# A nanobody against an Adhaeribacter anti-sigma factor antagonist

The target, an anti-sigma factor antagonist from Adhaeribacter: MKIETEKLENISIVKLYGELDASNAVKVDQTLSLLISEKPSQIWIDGTQINYISSAGLGVFLSHLQTLAEEKIELLFFGLNTKIKHVFAILGLDTLIPIVHSREEAETYIAIQPNADLQEEPRKEA

The starting nanobody binder, numbered sequentially along its chain: QVQLQESGGGLVQAGGSLRLSCAASGRTSSIQIMGWFRKAPGKEREFVAAIRSMYDKTYYADSVKGRFAFSRDNAKNTVYLQMNSLKPEDTAVYYCVADLKNYLFITVEEIYTYWGQGTQVTVSS

Here is the predicted structure of the unmutated complex.
């Protein structure tokens, strides 16, 4: 499991590679805890290189949801493959955490959010 | 699944205040986003304000920022829009909106599944 981090303004981006399971959950947890302590406005999980997420891997994100809510740090995923998106949908996690197709969509969100108006049509997930 | 009922609209003089209410019923614990849109005569419907329930984080259109305040009373499943320093251009039908999914683009009316009937706000000069 490889983890890369990047900053974009007040946003922390975490790119995860390979399989997220019990064997690497501590490393992802430590990375998320550190980034949360920096109090970004958002954390983006780049899932373009994630092949698999176990229940232990999902649990890492779930364990931080309350802290993220309390600190008002928005969490989103982008680039998840169809199998992983389906797991999120079955568990109802996609109702709580936005999942978008690409980094470009996430970047569009930050471009229009401070001046909320109807300049662009978003993708509606059915 | 979710029903929304607005109230509190009416006639007010410019510079005045009104508080809109939106009572939600049904699957209220599942609501992830709530907000307000408005429709003025001769204009397209536009975003006014919204809240992401999970984060208790509010968002405002530039035209109302600093004048309008969004709040909620979870015990009553009700949200409020406090409208201060009202202007004639705020005259519109105000619609309460909600959805069960935390969509990213909250300013787009098409993401909201549930709509109230609307309440008229008229601001006279």
């Amino acid at each position: 499991m490889k983890i890369e981090t990047e900053k974009l303004e007040n946003i922390s981006i975490v790119k995860l590679y390979g399989e997220l399971d019990a064997s690497n959950a501590v490393k992802v947890d430590q990375t998320l805890s550190l980034l949360i302590s920096e109090k970004p406005s958002q954390i983006w999980i780049d899932g373009t290189q994630i092949n698999y997420i176990s229940s232990a891997g999902l649990g890492v994100f779930l364990s931080h949801l309350q802290t993220l809510a309390e600190e008002k740090i928005e969490l989103l995923f982008f680039g998840l493959n169809t199998k992983i998106k389906h797991v999120f949908a079955i568990l109802g996690l996609d109702t709580l955490i936005p999942i978008v197709h690409s980094r470009e969509e996430a970047e569009t969100y930050i471009a229009i959010q401070p001046n909320a108006d109807l300049q662009e049509e978003p993708r509606k997930e059915a | 699944q979710v029903q929304l009922q607005e109230s509190g609209g009416g006639l007010v003089q410019a510079g005045g205040s009104l508080r809109l209410s939106c009572a939600a019923s049904g699957r209220t614990s599942s609501i992830q986003i709530m907000g307000w849109f408005r429709k003025a005569p001769g204009k397209e419907r536009e975003f006014v304000a919204a809240i992401r329930s999970m984060y208790d984080k509010t968002y405002y259109a530039d035209s109302v920022k600093g004048r309008f305040a969004f709040s909620r009373d979870n015990a009553k499943n009700t949200v409020y829009l406090q409208m201060n320093s009202l202007k004639p251009e705020d005259t519109a039908v105000y619609y309460c909106v909600a959805d069960l999914k935390n969509y990213l683009f909250i300013t787009v009316e098409e993401i909201y599944t549930y709509w109230g009937q609307g309440t008229q706000v008229t601001v006279s000069s």

Every structure and binding outcome described here was computed, and none was measured.

## CDR1 and CDR2 contacts

The first design carried Q32L in the binder's CDR1, where glutamine only grazed target T95 and L96. Predicted affinity decreased sharply against the starting design, which remained the running best. No reliable pose emerged, and the faint original contact does not explain so large an effect.

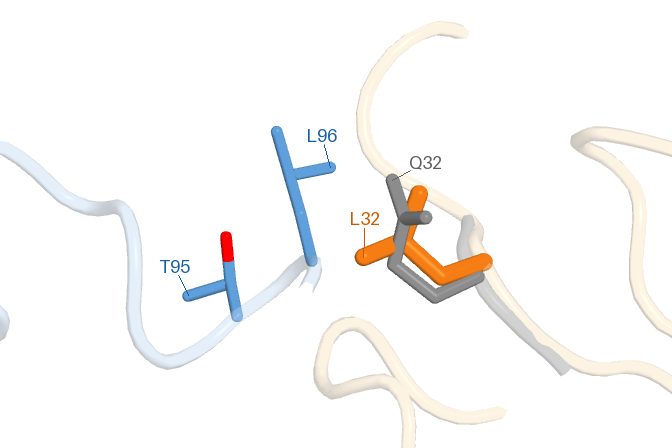
Q32L with target T95 and L96, showing the old side chain in gray, the new one in orange and target residues in blue. The close-ups each come from a single predicted structure, whose polar contacts are dashed; the text follows the consensus of the predictions, so the two can differ.

R52K+T58I changed the binder's CDR2. R52 formed a salt bridge with target E74 and a hydrogen bond to target Y109, while T58 had no persistent partner. The design was inferior by the score and was set aside. In a shifted pose, lysine kept both of arginine's interactions and I58 made a backbone hydrogen bond with target D117. These contacts offer no clear reason for the decline.

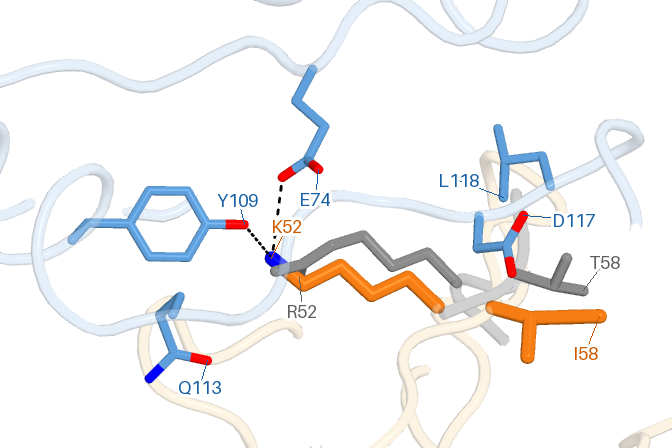
R52K+T58I with target E74, Y109, Q113, D117 and L118.

## CDR3 and the surface around target P98

Y103Q replaced a CDR3 tyrosine that had no lasting contact with the target. Predicted affinity was essentially unchanged, and the starting design was retained. Glutamine found no stable partner either, although the pose moved, bringing binder M54 against target L65 and binder K57 against target K72. The aromatic ring appeared dispensable.

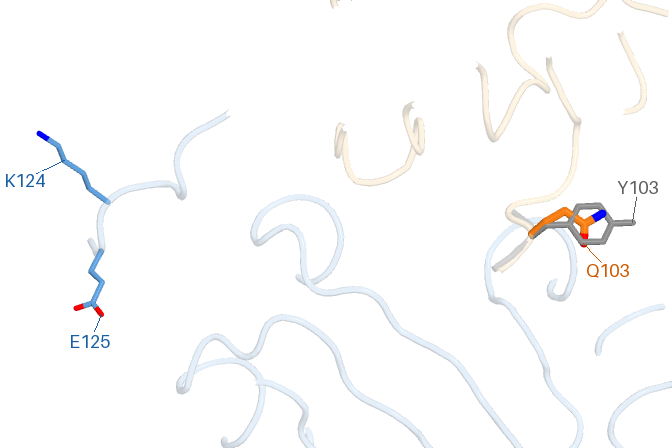
Y103Q with target K124 and E125.

L104R+T107N also altered CDR3. Binder L104 rested on target L76, P98, V100 and Y109, whereas binder T107 made no regular contact. The predicted effect was strongly negative, and the pair was dropped. The complex could not be modelled with confidence. Burying a charged arginine in that hydrophobic patch would plausibly be costly, though T107N may have contributed.

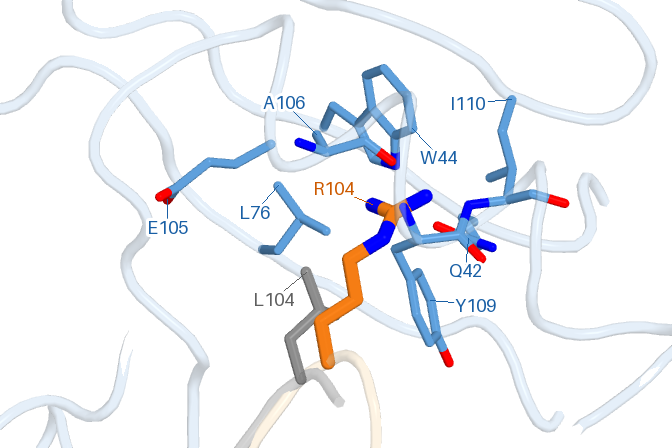
L104R, from L104R+T107N, with target residues including W44, L76, A106 and Y109.

N102Q lengthened a CDR3 side chain by one methylene. Binder N102 shared a backbone hydrogen bond with target T95, bonded to the backbone of target L96, and lay against L96 and P98. Predicted affinity fell steeply, so asparagine stayed. The variant had no dependable pose. Since glutamine offers the same amide, the likely problem was reach: a hydrogen bond to a fixed backbone demands precise placement.

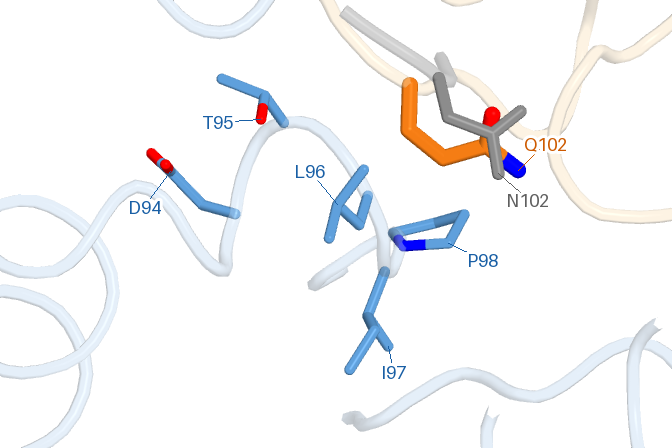
N102Q with the target segment from D94 to P98.

## CDR2 beside target E74

In M54P+Y59A, binder M54 had only brushed target L65, A69 and L96, while binder Y59 hydrogen-bonded to target E74 and leaned on Q113. This design was far inferior by the score and was not kept. Its placement on the target was uncertain. Alanine cannot supply tyrosine's hydroxyl, and proline restricts the backbone, so either mutation could have been responsible.

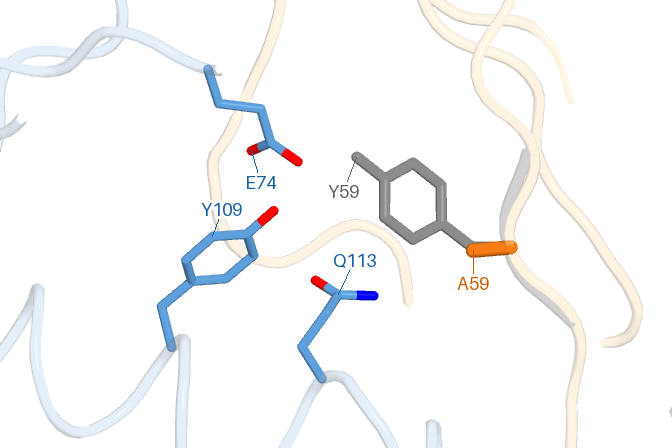
Y59A, from M54P+Y59A, with target E74, Y109 and Q113.

## CDR3 and the target helix bearing Y109

L104F+V108R exchanged the binder leucine lying on target L76, P98, V100 and Y109, together with a CDR3 valine that had no consistent contact. Predicted affinity increased, and this design became the running best.

Binder F104 kept leucine's partners and also reached target A106 and I110, while binder R108 stayed unengaged. As the pose shifted, binder K101 gained a salt bridge with target D94, and binder F105 moved off target T108 and onto V100 and E105. Binder R52 lost its bond to target Y109, and binder Y59 left target Q113. Fuller coverage of the hydrophobic patch by the phenyl ring is a reasonable explanation, but neither mutation was tested alone.

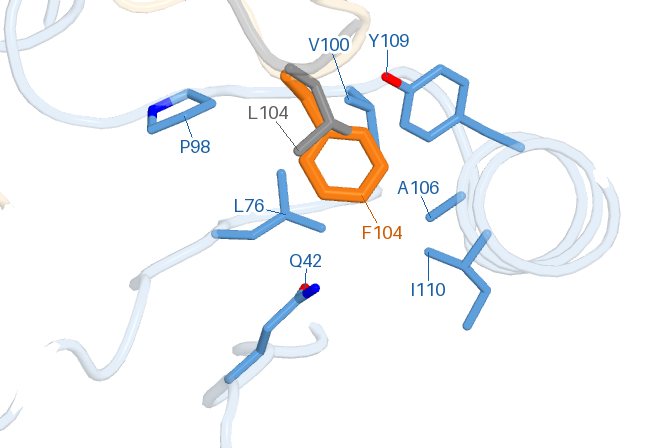
L104F, from L104F+V108R, with target residues including L76, P98, V100, A106, Y109 and I110.

## Polar contacts and loop backbones

On this new background, R52K+N102A changed the binder arginine paired with target E74 and the asparagine bonded to the backbone of target T95 and L96. The predicted effect was negative and large, leaving the running best in place. No convincing pose was found. Lysine preserves the charge, but alanine cannot make a side-chain hydrogen bond, which suggests N102A as a cause without clearing R52K.

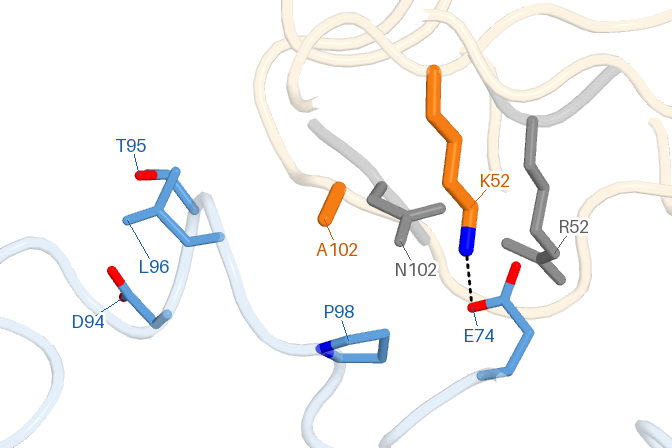
R52K+N102A with target E74, D94, T95, L96 and P98.

I106T+R108Q made two CDR3 substitutions. Binder I106 used its backbone to hydrogen-bond to target Y109, and binder R108 had no sustained contact. Predicted affinity decreased greatly, and both mutations were discarded. The binding arrangement was left unresolved. Threonine could in principle make the same backbone bond, so the contacts do not account for the result; an effect on loop shape is possible.

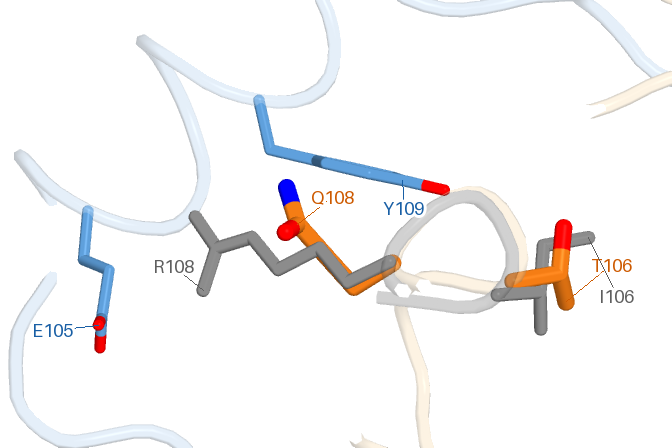
I106T+R108Q with target E105 and Y109.

T58I was then tested alone. In the running best, binder T58 already made a backbone-to-backbone hydrogen bond with target D117. The predicted effect was neutral, and threonine was kept. Isoleucine preserved the bond and lay against target Q119, while binder K65 formed a salt bridge with target D117. The extra contacts brought no evident benefit, and the shared bond evidently did not require threonine.

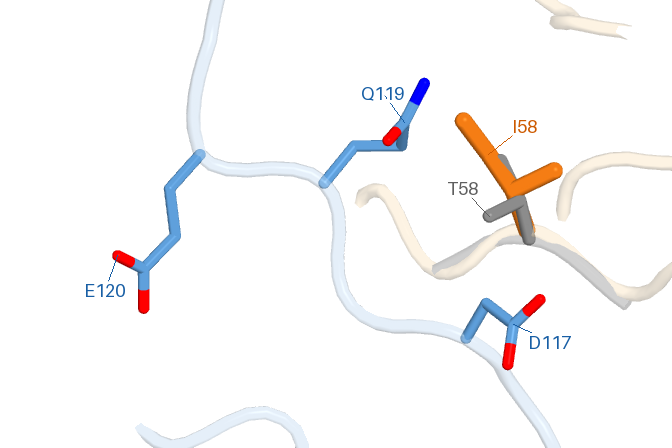
T58I with target D117, Q119 and E120.

## Side chains facing the target helices

M54I replaced a CDR2 methionine that now rested on target L96. By the score, the design was much inferior to the running best and went no further. It yielded no trustworthy pose. Both residues are hydrophobic, but isoleucine branches close to the backbone. The site may need methionine's slender, flexible chain, an idea consistent with the earlier proline design.

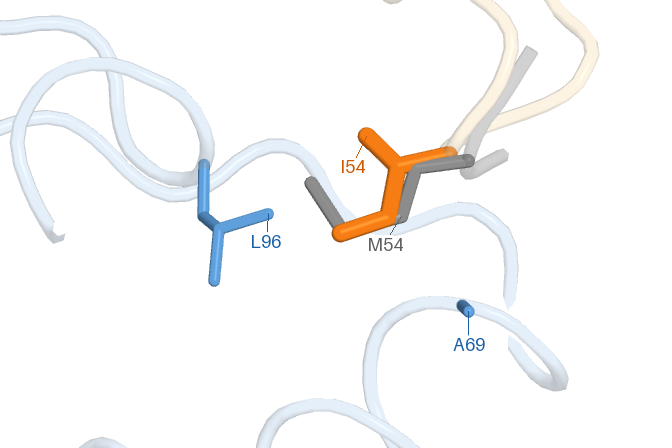
M54I with target A69 and L96.

T107Y addressed a CDR3 position that had become engaged in the running best. Binder T107 hydrogen-bonded to target Y109 through its backbone, also bonded to target Q113, and sat against Y109 and P114. The predicted effect was severely negative, so threonine remained. The modelling settled on no clear pose. A bulky ring probably could not reproduce the close polar fit of the small threonine.

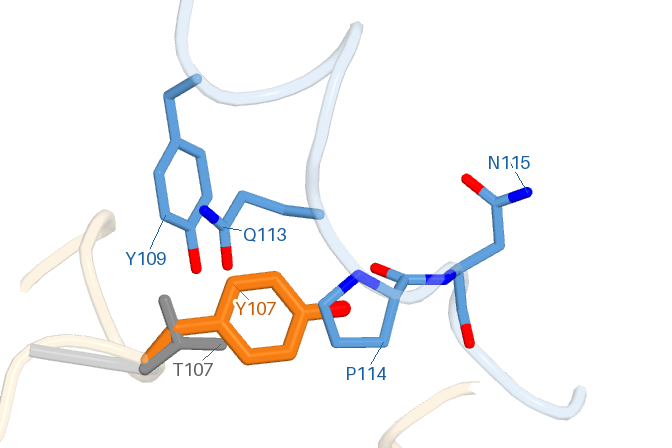
T107Y with target Y109, Q113, P114 and N115.

F105W enlarged the binder ring lying across target V100, E105 and Y109. Predicted affinity decreased, and the mutation was not adopted. Tryptophan touched the same residues, but the salt bridge between binder K101 and target D94 disappeared. The larger indole may have displaced the loop without finding any new partner.

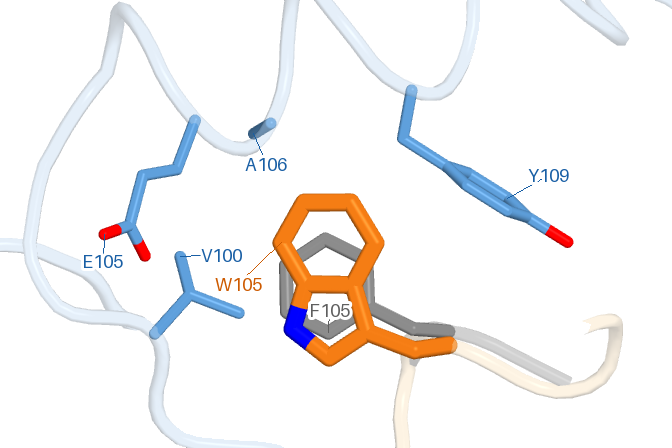
F105W with target V100, E105, A106 and Y109.

## Backbone recognition at target D117 and T95

T58I+N102L combined mutations at the binder threonine bonded to target D117 and the asparagine bonded to target T95 and L96. The design proved far inferior by the score and was abandoned. It could not be placed reliably. Because T58I alone had been neutral on this background, N102L was the probable cause. Leucine resembles asparagine in size but lacks its hydrogen-bonding amide.

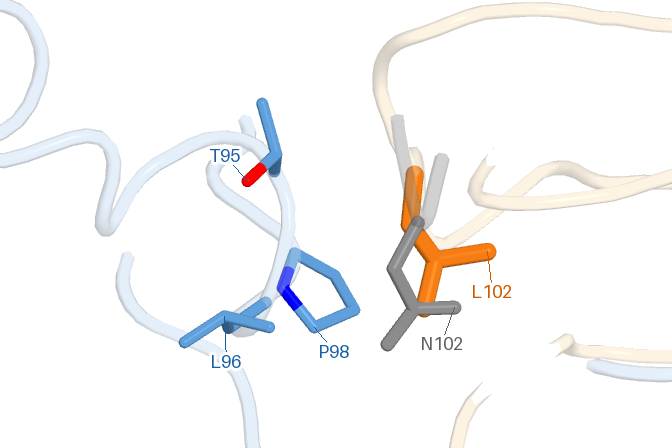
N102L, from T58I+N102L, with target T95, L96 and P98.

T58V+T107I removed two binder hydroxyls. T58 was paired with the backbone of target D117, and T107 engaged target Y109, Q113 and P114. Predicted affinity decreased substantially, and the running best stood.

Binder V58 merely skimmed target A116 and D117, and binder I107 lay on target I112 and Q113 without threonine's hydrogen bonds. Binder R52 regained its bond to target Y109, but binder Y55, F104 and F105 lost contact with target K72, I110 and V100, respectively. The tolerance for isoleucine at binder position 58 points toward T107I, although valine was never tested alone.

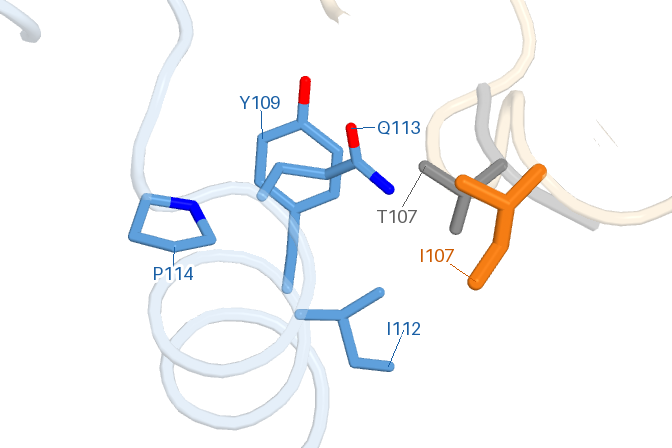
T107I, from T58V+T107I, with target Y109, I112, Q113 and P114.

## CDR2 along target K72 to L75

R52F+K57R changed both binder residues that formed salt bridges with target E74. K57 also hydrogen-bonded to the backbone of target S41 and K72 and lay against E74 and A116. The predicted effect was heavily negative, and neither mutation was carried forward. No credible pose resulted. Phenylalanine removes a positive charge, while arginine's broad tip may not fit where lysine did; their effects could not be separated.

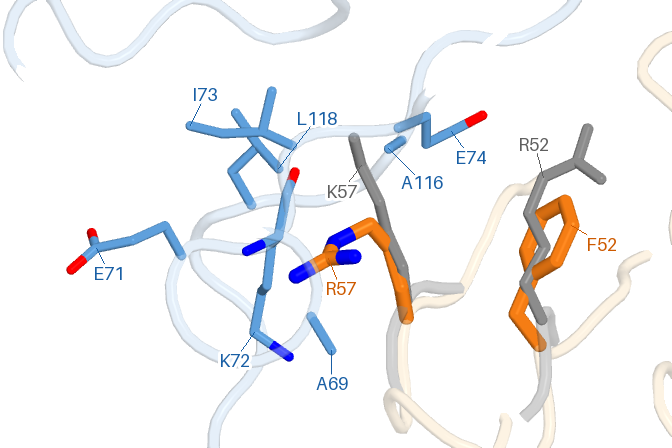
R52F+K57R with target residues including K72, I73, E74 and A116.

Y55L+N102E altered both loops. Binder Y55 spread across target L68, A69, K72, I73 and E74, with hydrogen bonds to the backbone of K72 and L75. Binder N102 held target T95 and L96. Predicted affinity dropped markedly, and the pair was rejected. The pose was indeterminate. Leucine lacks tyrosine's flat ring and hydroxyl, and glutamate's carboxylate cannot donate a hydrogen bond as asparagine does, so both sites may have suffered.

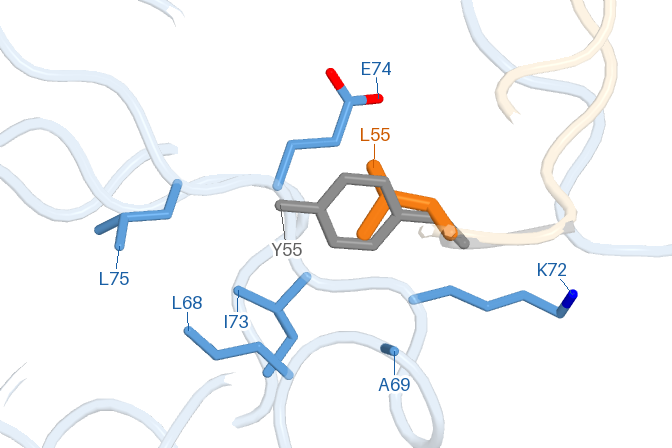
Y55L, from Y55L+N102E, with target L68, A69 and K72 to L75.

## The CDR3 loop near target P98

Y103G removed the side chain of a binder tyrosine that made only glancing contact with target P98. The design was superior by the score and became the running best. Glycine remained just as marginal to the interface. Binder K57 gained packing on target K72, while binder K101 and N102 lost packing on target D94 and P98, respectively, though the salt bridge and hydrogen bonds there persisted.

These changes do not readily explain the gain. Since glutamine had been neutral on the earlier background, glycine's backbone freedom may have helped the loop seat its neighbouring residues.

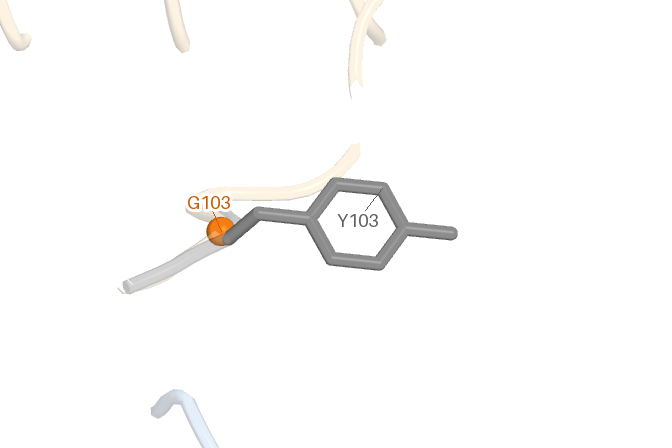
Y103G in close-up, with no target residue near enough to be drawn.

## The preferred interface

The best design overall carried Y103G+L104F+V108R. It was far superior to the starting design by the score, and its interface was predicted with confidence.

Its sequence: QVQLQESGGGLVQAGGSLRLSCAASGRTSSIQIMGWFRKAPGKEREFVAAIRSMYDKTYYADSVKGRFAFSRDNAKNTVYLQMNSLKPEDTAVYYCVADLKNGFFITREEIYTYWGQGTQVTVSS

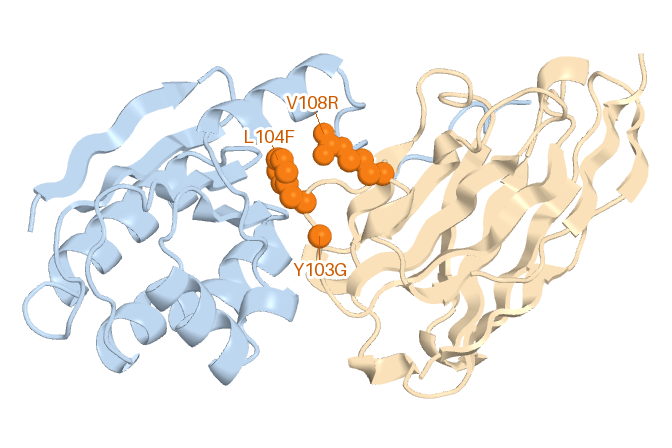
The whole final complex, with the target in pale blue, the binder in pale orange and side chains that differ from the start as orange spheres.

The predictions favor a binder that meets target E74 with positive charges and hydrogen-bond donors, supplied here by CDR2 residues R52, K57 and Y59. Beside them, binder Y55 covers the target surface from L68 to E74, and flexible M54 rests on target L96. These residues are best preserved, although only M54 was changed in isolation. Binder position 58 pairs with target D117 through its backbone and accepts threonine or isoleucine.

In CDR3, the predictions favor asparagine at 102 for the backbone of target T95 and L96, with binder K101 paired to target D94. They favor glycine at 103, followed by phenylalanines at 104 and 105 over the largely hydrophobic surface of target L76, P98, V100 and Y109. Small, polar T107 suits target Y109 and Q113. Binder R108 accompanied F104, but its own contribution is unknown.

The changes to avoid, on these predictions, are replacing binder N102, putting isoleucine at 54, enlarging 105 to tryptophan, and placing a bulky or nonpolar residue at 107. Charge at 104 is suspect, and Q32L warns that even a lightly engaged position can matter.